The target, a PilT protein domain protein from bacteria, offers the binder a surface built mostly from helices. One stretch runs through Phe26, Ile27, Ser28, Arg30, Thr31, Ala34 and Arg35, and another through Arg134, Leu137, Glu138, Tyr141 and Ser142. Lys21, Glu23 and Pro24 lie in loops at the edge. The surface is mixed: greasy patches around Ile27 and Leu137 sit among positive arginines and the negative Glu138, so a binder can be asked for both nonpolar contact and matched charge. The poses and effects described here come from a structure prediction model, not from measurements, and may not hold for real proteins.

The target sequence is: MNEKTPAIFLDTDVILDLLLKREPHFISARTLFARIETGQIQGFTSALVLWNIYYLVEKYASRKIARARVAKLRILLSILPVDDRIIEQALQSDIKDFEDAVQLFAARSQGIQTLITRNKKDYPKAEIQVMTPREFLETLYSAG

The binder is a nanobody, numbered sequentially along the chain shown rather than by an antibody scheme. The starting sequence is: EVQLVESGGGLVQAGGSLRLSCVASGIISEFSPMAWYRQPPGNERDWVATILGDETDYADSVKGRFTVSRDNAKNTLYLQMNSLEPEDTATYYCWDDYNQIWGQGTLVTVSS

The two are predicted to dock like this:
Amino acid sequence: MNEKTPAIFLDTDVILDLLLKREPHFISARTLFARIETGQIQGFTSALVLWNIYYLVEKYASRKIARARVAKLRILLSILPVDDRIIEQALQSDIKDFEDAVQLFAARSQGIQTLITRNKKDYPKAEIQVMTPREFLETLYSAG
Amino acid sequence: EVQLVESGGGLVQAGGSLRLSCVASGIISEFSPMAWYRQPPGNERDWVATILGDETDYADSVKGRFTVSRDNAKNTLYLQMNSLEPEDTATYYCWDDYNQIWGQGTLVTVSS
């Protein structure tokens, strides 16, 4: 097993930055996903994130495009379950946005130690590493 | 205050080659991506290529024809464009992710 492959959880906004080409964040997101595509990084997200991606892409574009985008994402990323315990933990947390809380506890429930987000302030007291895409990429390239 | 200045654009016949340069006037980071984008006439700016360290990435439409590289000693990003097609006609922009800035652009026109 390749136990040294970095494992990261991607929040909704990072995935949207890629899919919607949202500047100034697109290049960092694209660079991160290029590494996931080649297997140099193992990428995770949750079923809730995919539901939100589907909803937003259907709203902005079409059902056909939303289905295609989510289908590709589930091939590329490992999808973590969200069960009742995760919901309970999210409801009892200090995190203001409920989706963010669910994402954090989904990642923690599977031992993922790094959550990637645009806004680290959204995950107070996360008890795992919370990094931006640019910060994470810097650790990979500076480590060599 | 960092500025990016692109150069090397011009008129070229289909099948030809051009090399674009992007010179930075200040500190850039080799640990952050730099990229080329292009904006065809009447269209939105679209991603072309990215470089971070020795790693490169390309849009499907340019793979095998374009090569991005950088010379850190000269603070310069390059885009070698080969086998140019009329569809490559655009204003080409340099992006520095570390400083979050665009260059001014250089026009490439590919004629048949």

The first step combines two mutations in CDR2, Thr50Lys/Asp57Leu. The pair ranks worse than the starting design, which is kept. Neither the start nor the variant has a predicted pose firm enough to assign contacts, so the structures don't explain the drop. What can be said is that the pair swaps a small polar side chain for a positive one and a negative side chain for a greasy one.

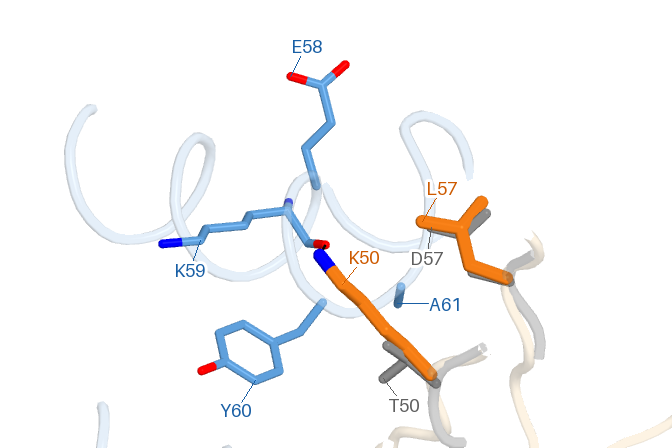
Close-up of Thr50Lys/Asp57Leu, with the old side chains gray, the new ones orange and target residues Glu58, Lys59, Tyr60 and Ala61 blue. Throughout, dashed lines are the polar contacts of just the one model drawn; the description keeps to bonds found in a majority of the models.

The next step mutates CDR2 and CDR3 together, Glu55Leu/Tyr98Arg. This is a far better predicted binder and becomes the best design so far. The binder now settles into a defined pose, in which Leu55 rests against the target's Ala34 and Arg35 while Arg98 forms a salt bridge with the target's Glu138. A likely reason is that the pair supplies both a nonpolar contact and an opposite charge, though the step cannot say how much each contributes.

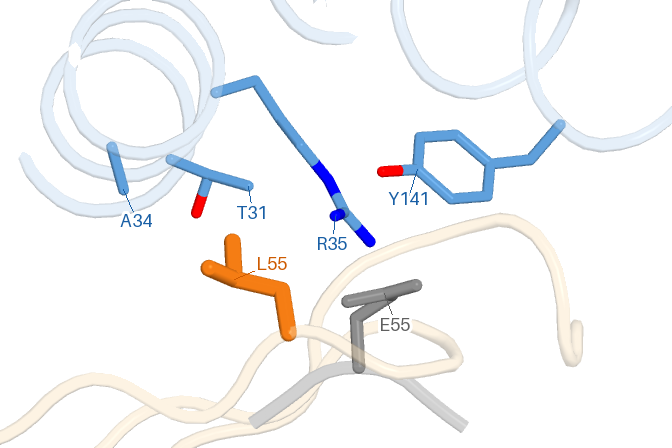
Close-up of Glu55Leu, with target residues Thr31, Ala34, Arg35 and Tyr141.

Ala35Thr in CDR1 and Asp57Gly in CDR2 come next, as Ala35Thr/Asp57Gly. The calculation strongly disfavors the pair, and the best design so far stands. Before the change, the binder's Ala35 lies against the target's Ile27, and Asp57 makes a salt bridge with the target's Arg30. The variant has no dependable pose. Glycine has no charge to offer Arg30, which probably contributes, but the threonine may matter as well.

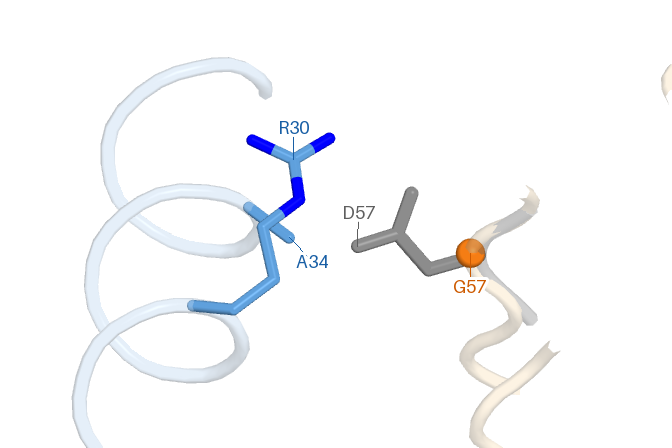
Close-up of Asp57Gly, the variant laid onto the earlier design's pose, with target residues Arg30 and Ala34.

Three mutations follow, one in each CDR: Pro33Leu/Leu55Glu/Arg98Lys. Together they are predicted to weaken binding, so they are not carried forward. Leu33 keeps the contacts of Pro33 with Ile27 and Thr31 and adds Ser28. Glu55 gains a salt bridge with Arg35 but gives up Ala34. Lys98, though still positive, only brushes Arg134 and Glu138 where Arg98 had a salt bridge with Glu138, and the unmutated Phe31 loses Ser142. The weaker hold on Glu138 is one plausible cause among several.

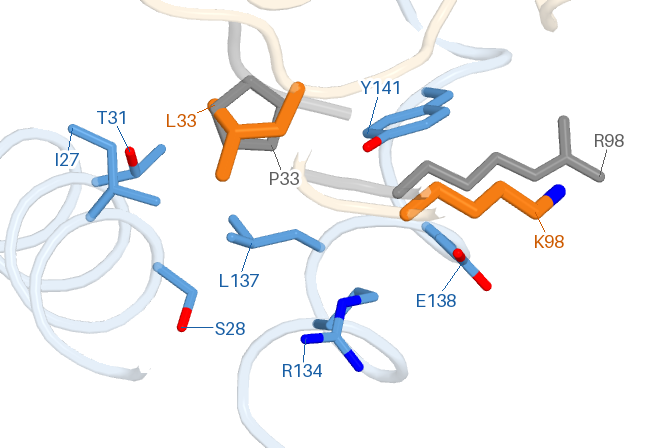
Close-up of Pro33Leu and Arg98Lys, with target residues Ile27, Ser28, Thr31, Arg134, Leu137, Glu138 and Tyr141.

The following step pairs Ser32Thr in CDR1 with Asp57Asn in CDR2. Ser32Thr/Asp57Asn is expected to reduce affinity by a large margin, and the best design so far is unchanged. Ser32 makes only a glancing contact with Glu138, whereas Asp57 holds Arg30 through its salt bridge. Asparagine is close to aspartate in size but neutral, so the lost charge is a reasonable suspect. With no reliable pose for the variant, and two mutations made at once, that remains an inference.

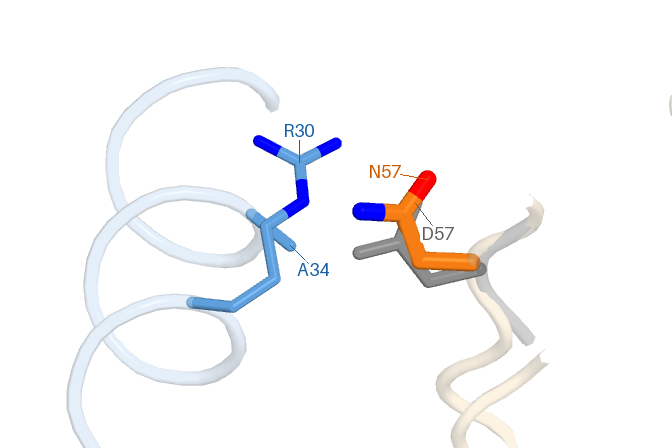
Close-up of Asp57Asn, the variant laid onto the earlier design's pose, with target residues Arg30 and Ala34.

Now CDR2 and CDR3 change together again, as Leu52Arg/Asp97Gln. The double mutant ranks far worse and is dropped. In the best design so far, Leu52 sits against the target's Leu137 and Tyr141, and its backbone hydrogen-bonds to Arg35; Asp97 lies against Ile27. None of this can be traced in the variant, which lacks a well-defined pose. A charged arginine is probably a poor replacement for leucine beside Leu137, but the share due to Asp97Gln is unknown.

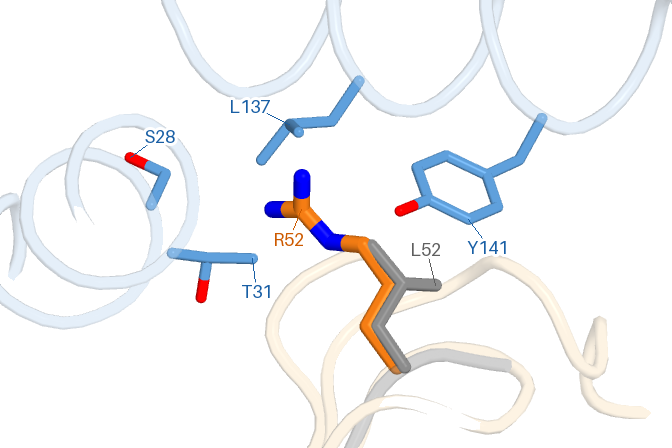
Close-up of Leu52Arg, the variant laid onto the earlier design's pose, with target residues Ser28, Thr31, Leu137 and Tyr141.

The next triple is Pro33Tyr/Leu55Ile/Asp97Tyr, which puts aromatic rings in CDR1 and CDR3 and a differently branched side chain in CDR2. It is a much poorer predicted binder, and the best design so far stays in place. The contacts at stake are those of Pro33 with Ile27 and Thr31, Leu55 with Ala34 and Arg35, and Asp97 with Ile27. No trustworthy pose replaces them. The two bulky tyrosines may simply be too large for their places, but the step does not separate them from Leu55Ile.

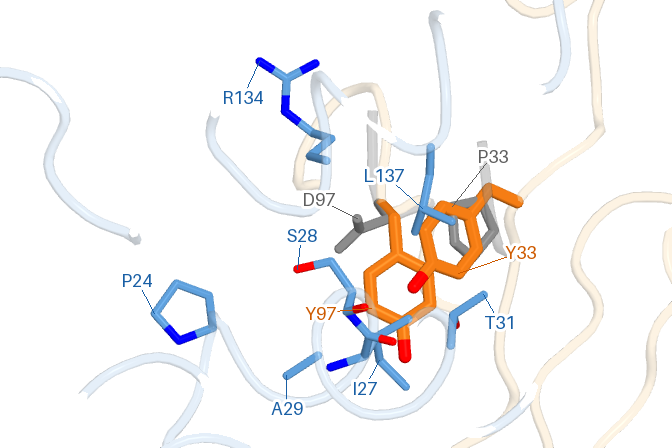
Close-up of Pro33Tyr and Asp97Tyr, the variant laid onto the earlier design's pose, with target residues Pro24, Ile27, Ser28, Ala29, Thr31, Arg134 and Leu137.

Phe31Leu/Pro33Leu/Leu55Glu alters two CDR1 positions and returns position 55 to its original glutamate. Binding is predicted to be far weaker, and the mutations are set aside. Phe31 touches Glu138, Tyr141 and Ser142; the smaller Leu31 keeps only Tyr141, which may be part of the cost. Leu33 again adds Ser28, Glu55 again trades Ala34 for a salt bridge with Arg35, and the backbone of Leu52 gains a hydrogen bond to Tyr141. These gains do not rescue the combination.

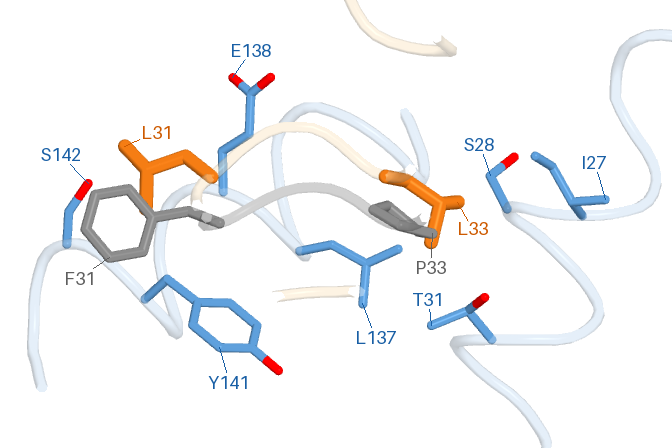
Close-up of Phe31Leu and Pro33Leu, with target residues Ile27, Ser28, Thr31, Leu137, Glu138, Tyr141 and Ser142.

Glutamate at position 55 is tried once more, this time with a CDR3 change: Leu55Glu/Asn99Arg. The pair ranks worse than the best design so far, which is retained. Glu55 has a salt bridge with Arg35 and a hydrogen bond to Tyr141, yet loses the contact with Ala34. Position 99 has no lasting contact with the target before or after. The polar gains at 55 apparently do not repay the lost nonpolar contact, although an indirect effect of Asn99Arg is not excluded.

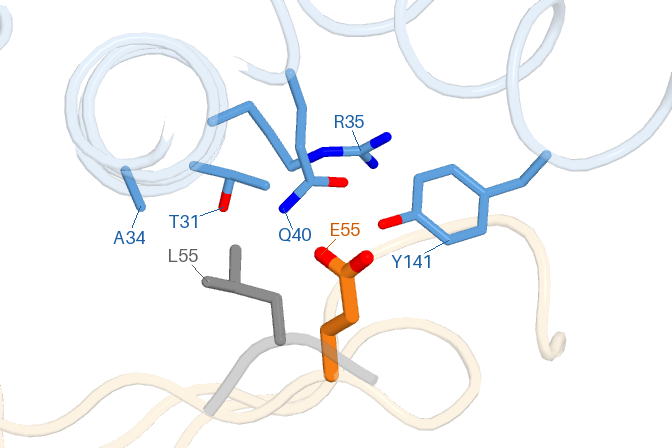
Close-up of Leu55Glu, with target residues Thr31, Ala34, Arg35, Gln40 and Tyr141.

A single mutation follows in CDR2, Leu52Ile. Small as it looks, it is expected to reduce affinity greatly, and leucine stays. Leu52 contacts Leu137 and Tyr141, with its backbone bonded to Arg35, and the variant has no clear pose to compare. Leucine and isoleucine match in size and polarity, so neither property accounts for the result, and the contacts leave it unexplained.

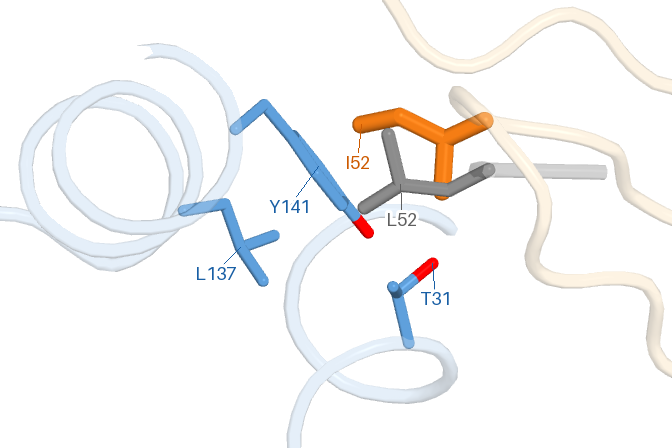
Close-up of Leu52Ile, with target residues Thr31, Leu137 and Tyr141.

The same mutation returns with two in CDR1, as Phe31Pro/Pro33Ile/Leu52Ile. The triple ranks better and becomes the best design so far. Pro31 keeps all of Phe31's contacts, with Glu138, Tyr141 and Ser142. Ile33 holds Ile27 and adds Ser28 and Leu137 while releasing Thr31. Ile52 still meets Leu137 and Tyr141, without the backbone bond to Arg35. Elsewhere Thr50 reaches Ile27 and Asp57 reaches Ala34, while Trp95 eases off Ile27. The added nonpolar contact at 33 may help, but the three mutations are not separated. Leu52Ile evidently depends on its surroundings.

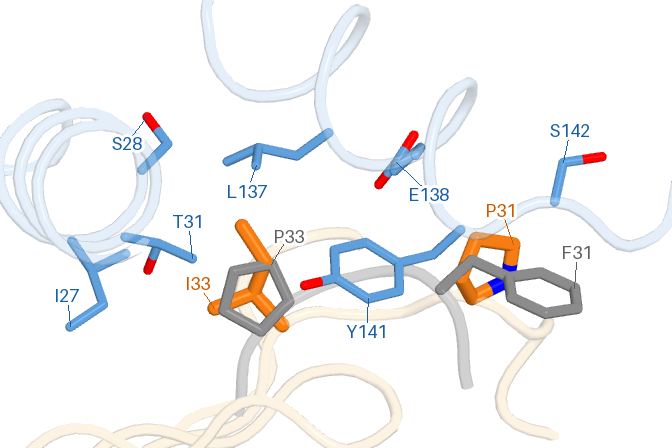
Close-up of Phe31Pro and Pro33Ile, with target residues Ile27, Ser28, Thr31, Leu137, Glu138, Tyr141 and Ser142.

Arg98Ser, in CDR3, is tested alone. It is disfavored by the calculation, and arginine remains. Arg98 forms a salt bridge with Glu138; Ser98 merely grazes Arg134. Since nothing else is mutated, the drop belongs to this position, and the likely reason is that a short, neutral serine cannot answer the negative charge of Glu138.

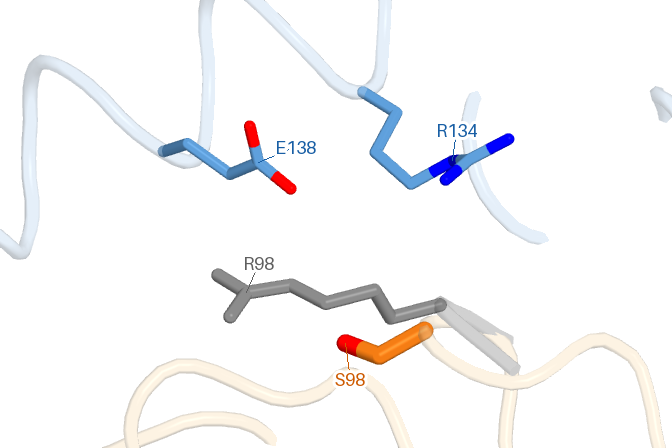
Close-up of Arg98Ser, with target residues Arg134 and Glu138.

Ile33Thr/Asp57Ala then changes CDR1 and CDR2 together. It ranks far worse and is not kept. Ile33 lies against Ile27, Ser28 and Leu137, while Asp57 combines its salt bridge to Arg30 with contact on Ala34. The variant's pose is too uncertain to read. Threonine is more polar than isoleucine and alanine carries no charge, so either loss, or both, could be responsible.

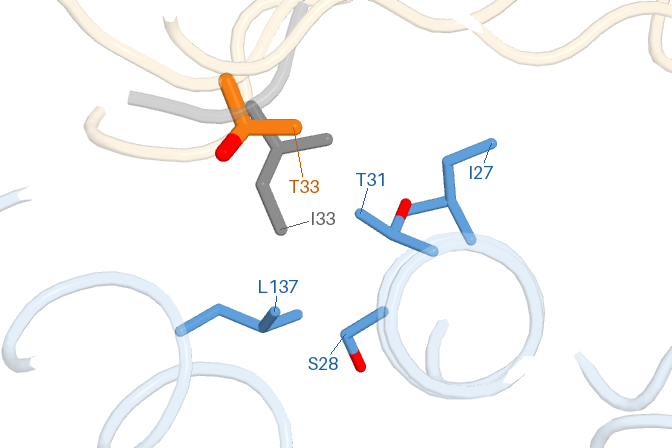
Close-up of Ile33Thr, the variant laid onto the earlier design's pose, with target residues Ile27, Ser28, Thr31 and Leu137.

The next triple, Ile33Arg/Gly53Met/Leu55Asn, covers CDR1 and two places in CDR2. It is a far poorer predicted binder, leaving the best design so far as it was. Ile33 and Leu55 both give nonpolar contact, the first on Ile27, Ser28 and Leu137, the second now on Arg35 alone, while Gly53 just meets Tyr141. The new side chains put charge, bulk and polarity in these three places. That may be why no firm pose survives, but the blame cannot be divided.

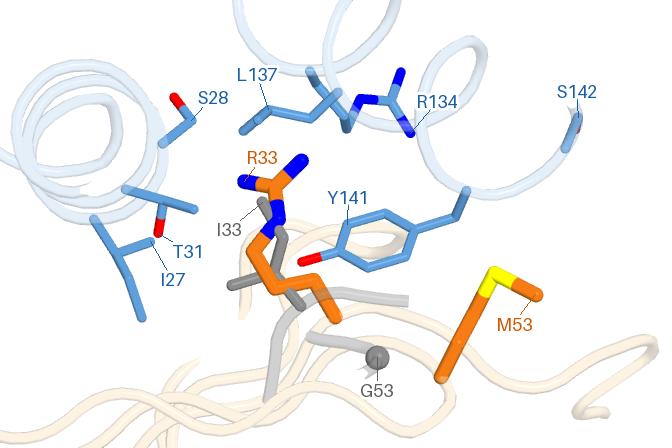
Close-up of Ile33Arg and Gly53Met, with target residues Ile27, Ser28, Thr31, Arg134, Leu137, Tyr141 and Ser142.

Tyr58Phe is another single mutation in CDR2. Predicted affinity is essentially unchanged, and the tyrosine is kept. Both side chains only skim the target's Arg30. The hydroxyl that phenylalanine lacks therefore seems to matter little here.

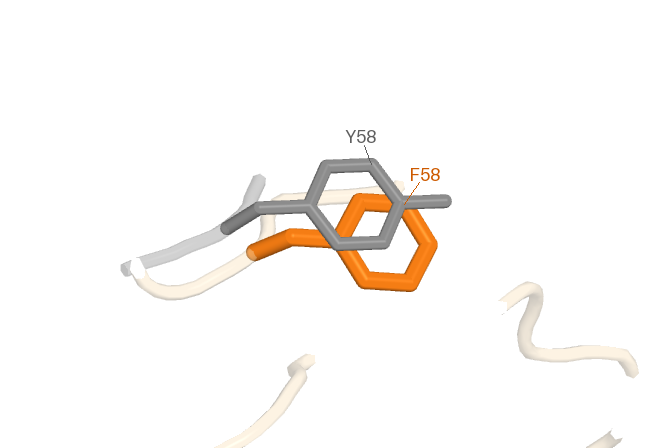
Close-up of Tyr58Phe, with no target residue close enough to be drawn.

Gly53Ile/Tyr58Gly/Asp97Trp spans CDR2 and CDR3. The combination is predicted to weaken binding severely and is discarded. Gly53 and Tyr58 have only slight contacts, with Tyr141 and Arg30, but Asp97 touches Ile27 and forms a salt bridge with Arg134. Tryptophan is large and cannot supply that negative charge, a probable part of the problem. The variant lacks a credible pose, so the other two mutations are not cleared.

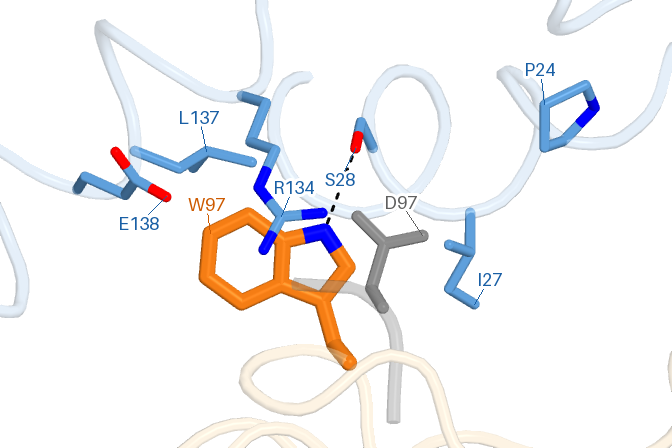
Close-up of Asp97Trp, with target residues Pro24, Ile27, Ser28, Arg134, Leu137 and Glu138.

Pro31Ser/Asp57Gln/Trp95Ile touches all three CDRs. It ranks far worse, and none of it is adopted. Ser31 keeps Tyr141 but loses Glu138 and Ser142. Gln57 stays against Ala34 without the salt bridge to Arg30, and Ile95 loses the faint contact Trp95 has with Ile27. Glutamine is neutral, so the missing charge pair with Arg30 is a likely contributor, alongside the thinner contact at 31.

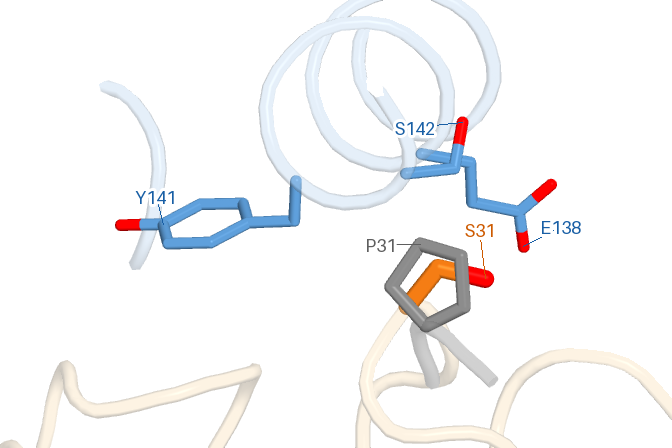
Close-up of Pro31Ser, with target residues Glu138, Tyr141 and Ser142.

In the last step, Thr50Pro changes one CDR2 residue. It is expected to enhance affinity by a large margin and is carried forward. Thr50 already sits against Ile27, and Pro50 does the same. Proline is the less polar of the two, which suits Ile27, but an unchanged contact does not explain so large a gain.

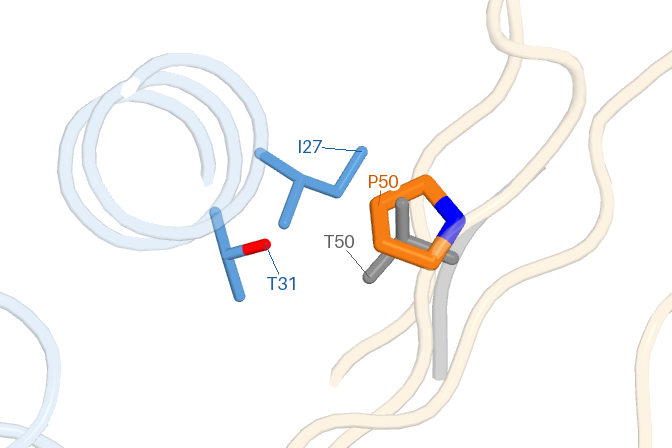
Close-up of Thr50Pro, with target residues Ile27 and Thr31.

This last variant is the overall best, and it ranks far better than the start. It differs by six mutations: Phe31Pro, Pro33Ile, Thr50Pro, Leu52Ile, Glu55Leu and Tyr98Arg. Its sequence is: EVQLVESGGGLVQAGGSLRLSCVASGIISEPSIMAWYRQPPGNERDWVAPIIGDLTDYADSVKGRFTVSRDNAKNTLYLQMNSLEPEDTATYYCWDDRNQIWGQGTLVTVSS

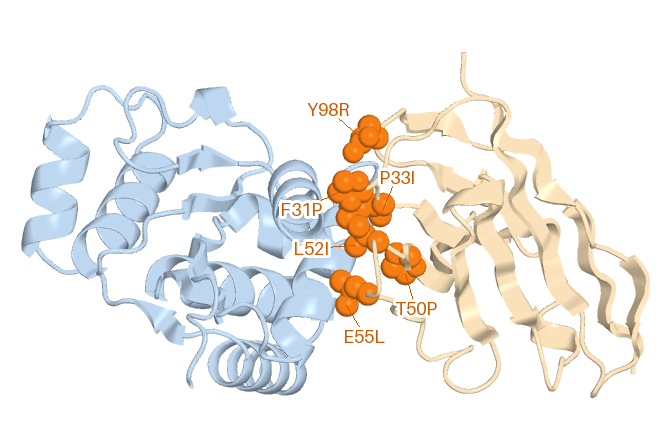
The whole final complex, target pale blue and binder pale orange, with the side chains that differ from the start as orange spheres.

What the predictions favor on this target is a nonpolar core ringed by matched charges. Around Ile27, Leu137 and Tyr141, the final binder uses small or medium nonpolar side chains: Pro31, Ile33, Ala35, Pro50 and Ile52. At 33, tyrosine, threonine and arginine all appear in steps that fare far worse, though always with other mutations. At 52, isoleucine fails alone but is accepted alongside Pro31 and Ile33, so a residue there should be judged in context. Position 55 favors leucine, set against Thr31, Ala34 and Arg35 in the final pose; glutamate ranks worse in every later combination, even when it gains a salt bridge with Arg35.

The charges need the right sign in the right place. Arg98 faces Glu138, and its replacement by serine alone is predicted to cost affinity; lysine also does worse, but in company. Asp57 faces Arg30, and once the pose is established, glycine, asparagine, alanine and glutamine there all belong to combinations that rank far worse. Asp97 faces Arg134, with a similar warning against glutamine, tyrosine and tryptophan, again never tested alone. The framework contributes too, through Asp46 to Lys21, Tyr37 to Glu23 and Ile27, and Trp47 to Phe26, Ile27 and Arg30; these were never varied, so their importance is inferred from the pose only.

The predictions therefore advise against neutralizing the acids that face arginines, placing charge or bulk in the core, or trading the nonpolar contact at 55 for a polar one. Position 58 seems more tolerant, at least of phenylalanine.